# Tuning a helical minibinder against a Klausavirus protease

The starting design is a 93-residue minibinder with four helices, set against a protease from Klausavirus. All structures and outcomes here come from computational prediction, and real binding may differ.

Target sequence: MGKITDFFRKIWQGNSMGHVPGQVSSQDAEDAMAAAARLVQPSELTRRMDYEAAVRSFIPAWEGRDAPSEAYGPQSPALIQEFMRWATDNDEWTWPAFNAADLADHPDALAPYFFRLPATASVRYGDIVVQGRDELHPFGNVGIAARAFVVNGYVDLFTQTYTNGCQIVTEPANITAVFRKSHAA

Starting binder: MKKTEEEKEAILDQLFPLVIKLLKESGLFDLLLENVKKGDDDDVVMSNILEAIEPVSNAFFALQGVSEEEFHEMNYKLVERVLEALKEEAKKQ

Predicted complex (target, then binder):
Amino acid sequence: MGKITDFFRKIWQGNSMGHVPGQVSSQDAEDAMAAAARLVQPSELTRRMDYEAAVRSFIPAWEGRDAPSEAYGPQSPALIQEFMRWATDNDEWTWPAFNAADLADHPDALAPYFFRLPATASVRYGDIVVQGRDELHPFGNVGIAARAFVVNGYVDLFTQTYTNGCQIVTEPANITAVFRKSHAA
Amino acid sequence: MKKTEEEKEAILDQLFPLVIKLLKESGLFDLLLENVKKGDDDDVVMSNILEAIEPVSNAFFALQGVSEEEFHEMNYKLVERVLEALKEEAKKQ
């Protein structure tokens, strides 16, 4: 992150003495992009693609079903509990004793498997998304992103309500945190 | 300060061909092309494109003076262009 920004700044400083601000020469931009691209490896993208394929198999396996919970009933934390059990191959993984919204305040709750990102992160397919408390979700909500990006202020989440089972919903974003799969774990 | 729509388009016009070149030279374009050729959902392919390019595109946007609150929108527009390029290439093959 800092290295890429510093690299681009150096290229820009070298060009701005004779150029309109905000413009770079085509060669300088290509050099900067080539250096930045060396930080992204094909094996990293392949692991991401494998994760996304796995999420695509998880969603239809649960769609229309109730994910169980002894403590809270079949609400959004119960679905994330099943997802974490599946994603980590650990049938004993349990949702912590707090509400869906509270996950945003616990960056280590899904460690080492998912790491917390800011609420402004660009949503990727398969991210665990936390929604804040509002009239639609008095205790917040948590779900699995079923679409890349927030589009026109809306997010697509695979989630569960007490009455509706696991399903993909399109809702106002109201995102307070994003948790992203760590490929090191 | 937010960019105008014209400024955003100019930034994307400059960045897009560089991103395509980088994706092709790194081998990532061929991986993404396989996503499209298999008929994977656009939402999945767009997520994979974002994974591949977001650090680079965010750095470029920052150098152009794009505020961080606009990165999401700018990345969405950029990723749409890359997806269209992948689809066009898949039709040629």

The binder's helix 2 rests L28, L31 and L32 against a greasy patch around target P42 and L45. Helix 3 runs along a more polar stretch, where binder D43 and E51 pair with target R147 and R124, while the loop before it pairs D40 with target R56. Helices 3 and 4 together enclose target F149, and helix 1 reaches target A29, M33 and A37.

Each variant makes replacements in the binder and is compared with the working design, the best one up to that point.

## 1. Q14→E, L18→F and A52→L

Problem: In helix 1, Q14 has no stable partner and L18 touches target A29. In helix 3, A52 grazes target V40 and L45. What is the likely effect of Q14→E, L18→F and A52→L?

Solution: Likely a large loss in binding. The model cannot place this variant reliably. Two larger side chains may crowd the interface, but no single replacement can be blamed.

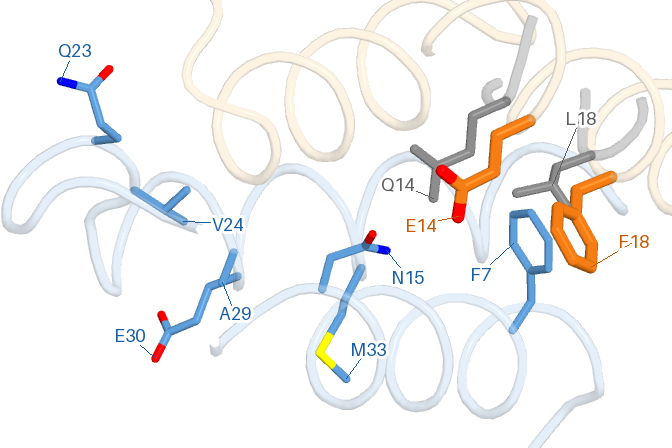
Binder L18→F and Q14→E near target F7, N15, A29 and M33, with old side chains gray, new ones orange and target residues blue. Each close-up shows one of several predicted models, with close polar atoms joined by dashes; the text counts only contacts that most of the models share.

## 2. E51→D

Problem: E51, in helix 3, lies against target L45 and R48 and forms a salt bridge with target R124. Is the E51→D variant predicted to bind worse than the working design?

Solution: No, it is about equivalent and is not kept. The shorter acid no longer reaches L45 but retains R48 and the salt bridge, which apparently suffices.

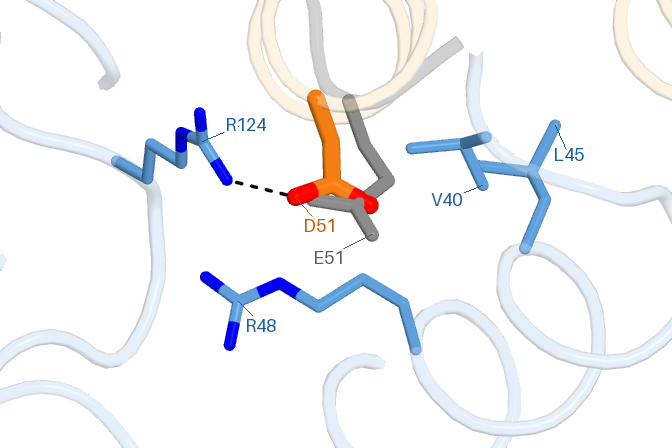
Binder E51→D beside target L45, R48 and R124.

## 3. L31→M

Problem: L31, in helix 2, sits on target P42 and L45. Can L31→M be regarded as beneficial for engaging the target?

Solution: Yes, it is predicted to be beneficial, and it enters the working design. Methionine keeps both partners. Elsewhere, binder D43 gains a hydrogen bond to the target's A148 backbone and N48 reaches target L45, while L28 and S47 lose some contacts. The flexible, unbranched chain may let the helices settle more comfortably.

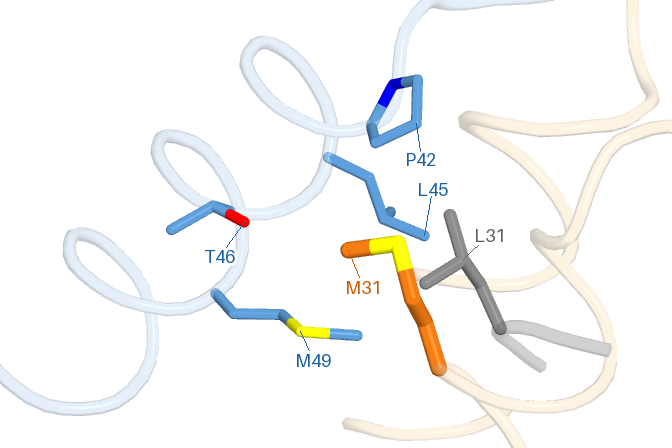
Binder L31→M beside target P42, L45, T46 and M49.

## 4. V44→H

Problem: V44, in helix 3, nestles among target E52, R56 and Y125. Could you tell me whether V44→H improves affinity?

Solution: No, predicted affinity drops. Histidine hydrogen-bonds to R56 and still touches Y125, but loses E52, and binder D43 loses its bond to target A148. The ring may be too bulky for this space.

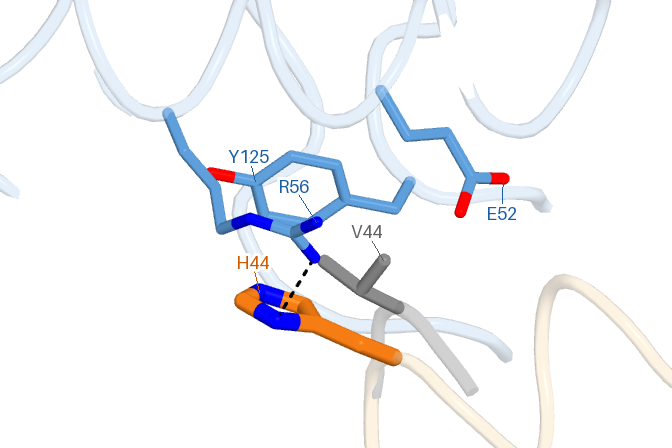
Binder V44→H among target E52, R56 and Y125.

## 5. L18→I

Problem: In the working design, L18 of helix 1 leans on target F7. What does L18→I do to affinity?

Solution: It reduces predicted affinity. Isoleucine leaves F7 and only brushes target M33, and the bond from binder D43 to target A148 disappears. Although equally greasy, isoleucine branches closer to the backbone, which may fit less well here.

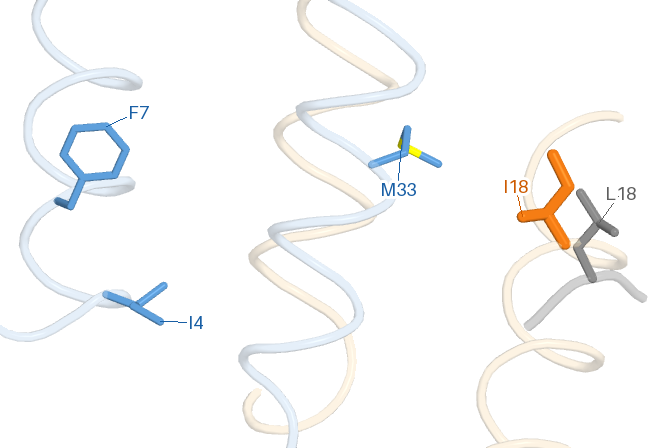
Binder L18→I near target I4, F7 and M33.

## 6. S26→Y, E51→S and L63→Y

Problem: S26, in helix 1, has no lasting partner. E51 touches target L45 and R48 and bonds with target R124 and H183. L63, late in helix 3, touches target F8, W12 and V24. What is the likely effect of S26→Y, E51→S and L63→Y?

Solution: Likely no real change, so the working design stands. Binder Y26 finds target I4 and L39, and Y63 hydrogen-bonds to the backbone of target D28 and A29. Binder S51 stays near target R48 and R124 without a salt bridge. Gains and losses may cancel.

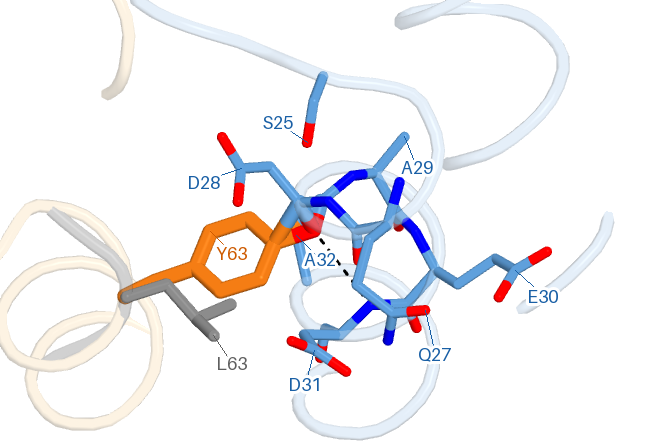
Binder L63→Y near target D28, A29 and A32, with the old binder laid onto the new pose.

## 7. L18→W

Problem: Binder L18 rests against target F7. Is the L18→W variant predicted to bind worse than the working design?

Solution: Yes, it is worse. Tryptophan lies against target M33 instead of F7, and binder D43 again loses target A148. Since both isoleucine and tryptophan fall short, leucine's shape seems to matter more than hydrophobic bulk.

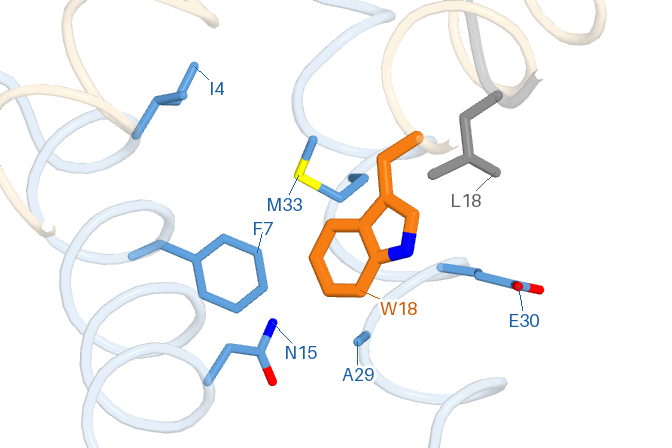
Binder L18→W near target F7, A29 and M33.

## 8. E54→L, Q64→L and V79→A

Problem: In helix 3, E54 hydrogen-bonds to target S122 and pairs with target R124, while Q64 skims target N15. V79, in helix 4, touches target F149. Can E54→L, Q64→L and V79→A be regarded as beneficial?

Solution: No, they are predicted to be strongly detrimental, and no dependable bound arrangement emerges. Leucine cannot make glutamate's polar bonds, and alanine offers F149 less surface. Either could contribute, but the three replacements are not separated.

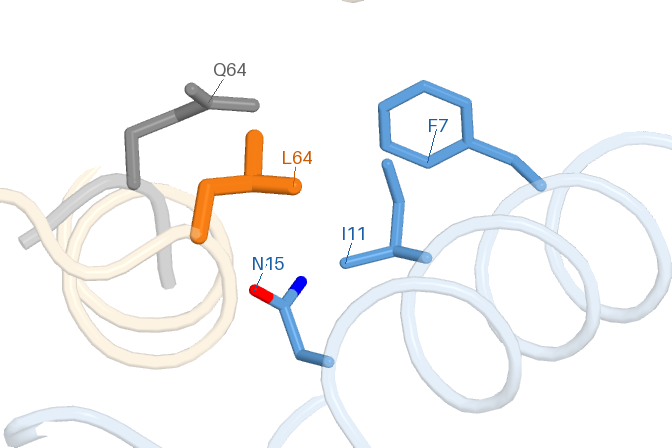
Binder Q64→L near target F7, I11 and N15.

## 9. D43→Q, L63→M and V79→I

Problem: D43, early in helix 3, touches target R147 and bonds to the target's A148 backbone. L63 meets target F8, W12 and V24, and V79 meets target F149. Would you tell me whether D43→Q, L63→M and V79→I improve affinity?

Solution: No, predicted affinity drops sharply. Binder Q43 and I79 keep the old partners, while M63 now touches target W12, D28 and A32. These modest changes in contact do not explain so large a loss.

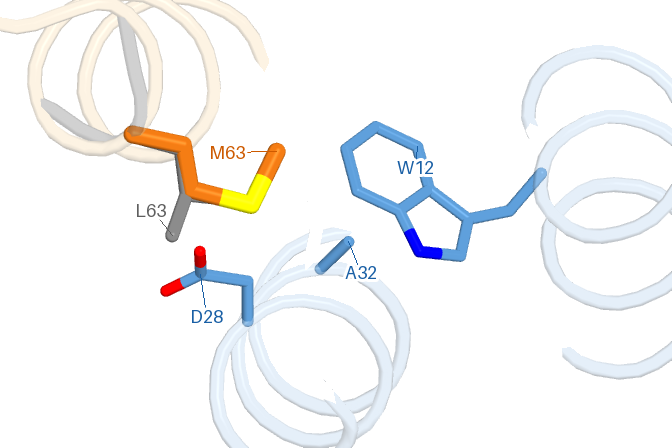
Binder L63→M near target W12, D28 and A32, with the old binder laid onto the new pose.

## 10. V44→N and E51→N

Problem: V44 touches target E52, R56 and Y125, and E51 engages target L45, R48, R124 and H183. What do V44→N and E51→N do to affinity?

Solution: They leave predicted affinity about where it is and are not kept. Binder N44 hydrogen-bonds to target R56, and N51 to target E52 and R124. These bonds may make up for the lost salt bridge and packing. Asparagine's small size might also suit position 44 better than histidine's ring, though the second replacement clouds the comparison.

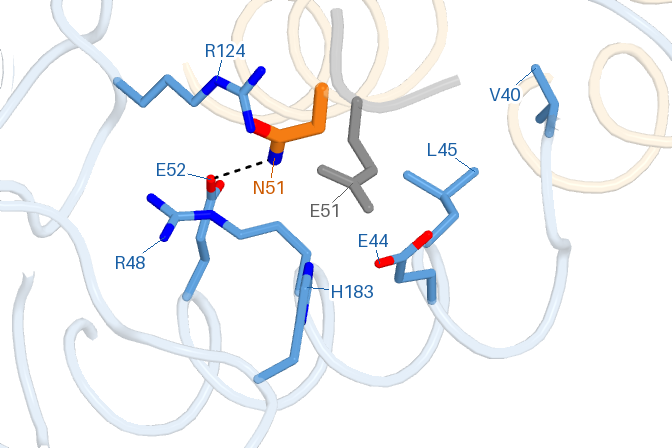
Binder E51→N near target R48, E52, R124 and H183.

## 11. L28→I

Problem: L28, in helix 2, currently touches target L39 and P42. What is the likely effect of L28→I?

Solution: Likely a loss in binding. Isoleucine trades both partners for target L45, and binder D43 loses its bond to target A148. Moving the branch point probably spoils the fit to this patch.

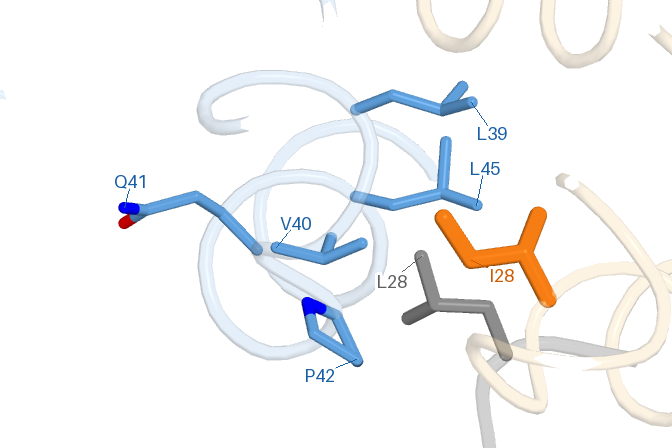
Binder L28→I near target L39, P42 and L45.

## 12. L22→N and N75→L

Problem: L22, in helix 1, touches target I4, and N75, in helix 4, lies just within reach of target S122 and F149. Is the variant with L22→N and N75→L predicted to bind worse than the working design?

Solution: No, it is better, and both replacements are carried forward. Binder N22 has no consistent partner, L75 remains marginal, and E54 loses its hydrogen bond to target S122. The contacts do not account for the gain, and neither replacement can claim it alone.

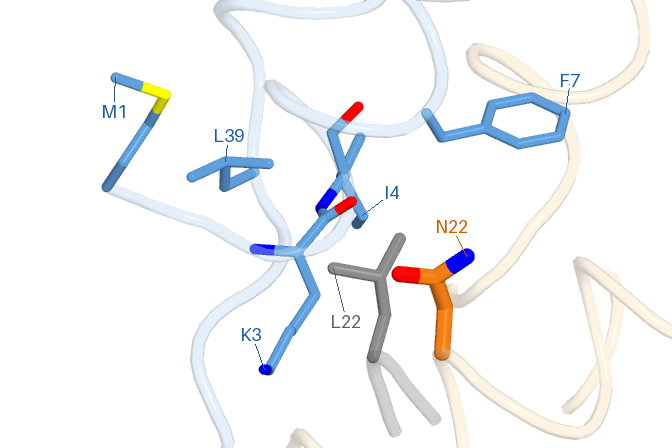
Binder L22→N near target I4, F7 and L39.

## 13. N48→F and Y76→N

Problem: N48, in helix 3, touches target L45 and M49 and hydrogen-bonds to target E52. Y76, in helix 4, covers target F149 and V151. Can N48→F and Y76→N be regarded as beneficial?

Solution: No, they are predicted to be highly detrimental. Binder F48 presses against target M49 and E52 with no hydrogen bond, N76 loses target V151, and D43 loses its bonds to target R147 and A148. A greasy ring beside an acid and a small polar group on a greasy patch both look like mismatches, though their shares are unknown.

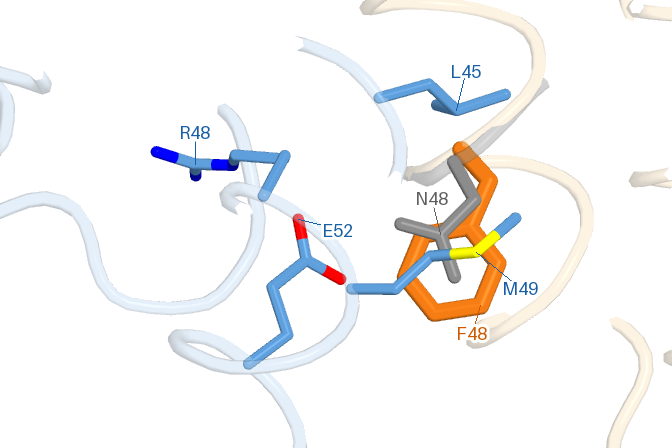
Binder N48→F beside target L45, M49 and E52.

## 14. N22→E and H72→Q

Problem: N22 has no regular partner. H72, in helix 4, touches target F149 and hydrogen-bonds to the target's V150 backbone. Could you tell me whether N22→E and H72→Q improve affinity?

Solution: No, predicted affinity is steady, so neither is kept. The binder shifts, E22 meets target F7, and Y76 loses target V151. Binder Q72 preserves histidine's contacts and adds target S122, suggesting that another hydrogen-bonding side chain can do the same job.

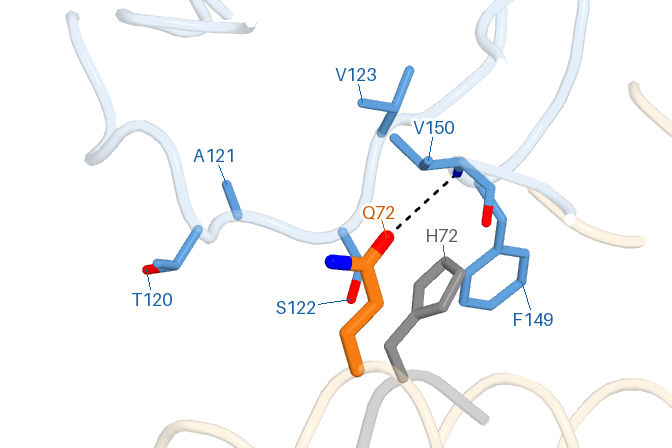
Binder H72→Q beside target S122, F149 and V150.

## 15. L28→F

Problem: Binder L28 now fits against target V40, P42 and L45. What does L28→F do to affinity?

Solution: It lowers predicted affinity. Phenylalanine keeps those partners and adds target Q41, but binder M31 loses target P42, L32 loses target L45, and D43 loses target A148. The ring may prop its neighbors away from the surface.

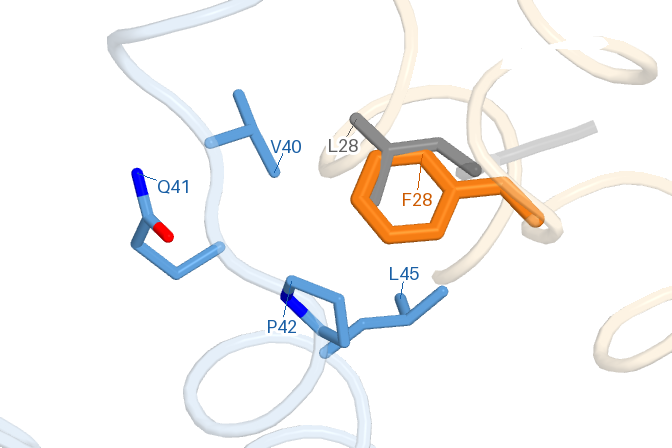
Binder L28→F beside target V40, Q41, P42 and L45.

## 16. F60→M

Problem: F60, in helix 3, makes no sustained contact with the target. What is the likely effect of F60→M?

Solution: Likely no real change, and F60 stays. Methionine reaches target A29 and M33, and binder N35 meets target M49, but D43 loses its salt bridge to target R147. The extra packing may simply offset that loss.

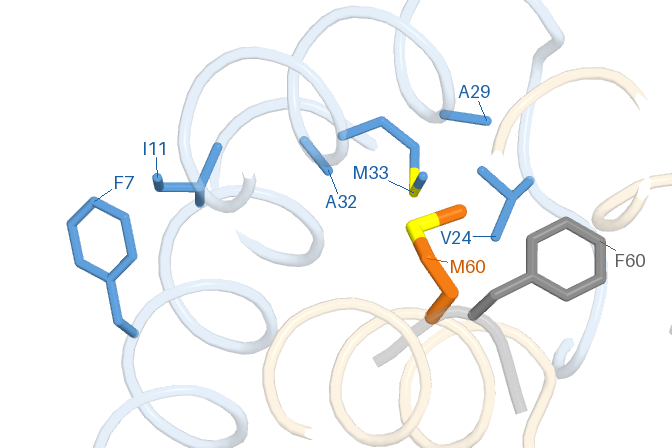
Binder F60→M near target A29, A32 and M33.

## 17. E51→Q and L63→A

Problem: E51 touches target L45 and R48 and pairs with target R124, while L63 now touches target I11. Is the variant with E51→Q and L63→A predicted to bind worse than the working design?

Solution: Yes, it is worse. Binder Q51 keeps its neighbors without the salt bridge, A63 meets target F8, and D43 loses its bonds to target R147 and A148. Earlier variants tolerate a neutral residue at 51, so the lost charge is an uncertain explanation, and shrinking L63 may contribute.

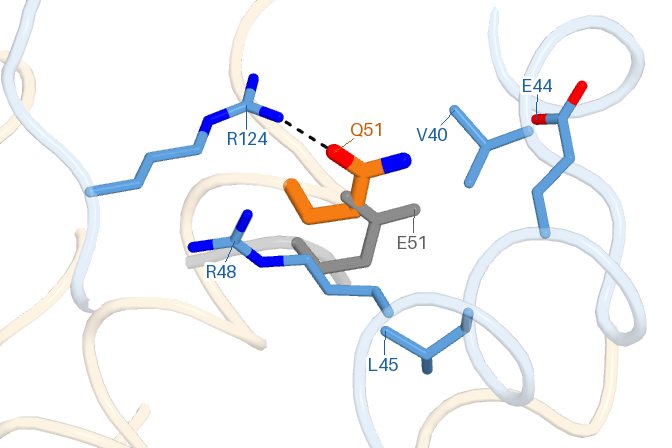
Binder E51→Q beside target L45, R48 and R124.

## 18. D40→E, D43→S and L75→N

Problem: D40, in the loop before helix 3, pairs with target R56. D43 pairs with target R147 and bonds to the target's A148 backbone. L75 grazes target S122 and F149. Can D40→E, D43→S and L75→N be regarded as beneficial?

Solution: Yes, they are predicted to be beneficial, and all are kept. Binder E40 retains its salt bridge. S43 gives up its own but sits against R147 and A148, keeping the backbone bond. The restored N75 hydrogen-bonds to target S122, as does binder E54, which also pairs with target R180. This richer polar network may explain the gain, though the credit cannot be divided.

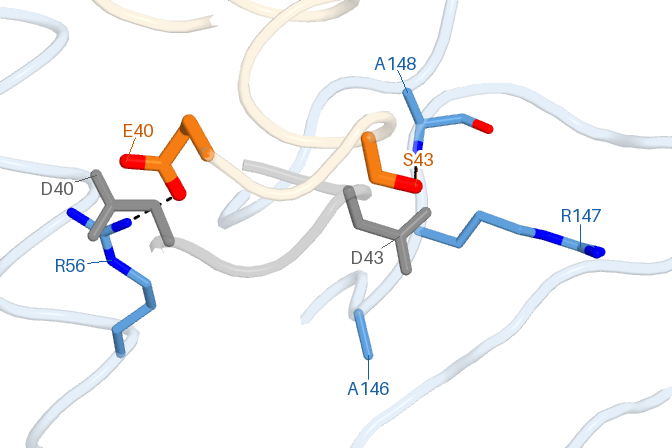
Binder D43→S and D40→E near target R56, R147 and A148.

## What this target wants from a binder

The best design overall carries L22→N, L31→M, D40→E and D43→S, and is predicted to bind far better than the start.

Final binder: MKKTEEEKEAILDQLFPLVIKNLKESGLFDMLLENVKKGEDDSVVMSNILEAIEPVSNAFFALQGVSEEEFHEMNYKLVERVLEALKEEAKKQ

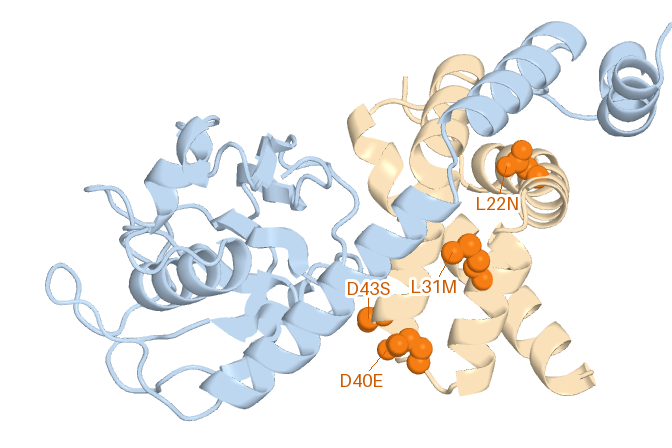
The final complex, with the target pale blue, the binder pale orange and side chains that differ from the start as orange spheres.

The predictions favor well-fitted hydrophobic side chains in two places. Binder L28, M31 and L32 cover the target's V40, P42 and L45 patch, and binder M46, L50, H72, Y76 and V79 surround target F149. Methionine at 31 is the only replacement shown to help on its own. Leucine is preferred at 18 and 28 over both isoleucine and the aromatic rings tried.

The favored polar contacts include acids at binder 40 and 54, facing target R56, R124 and R180. Binder S43, S47 and H72 hydrogen-bond to the target backbone, N48 to target E52, and N75 to target S122. Position 44 appears to need a compact side chain, while 51 accepts a shorter acid and, in combinations, small neutral polar residues.

The predictions argue against adding bulk where the fit is already close. With less certainty, because these come in groups, they also argue against making binder N48 or E54 greasy, or shrinking Y76 or V79. A new contact alone is a poor guide, since it can come with losses elsewhere along the interface.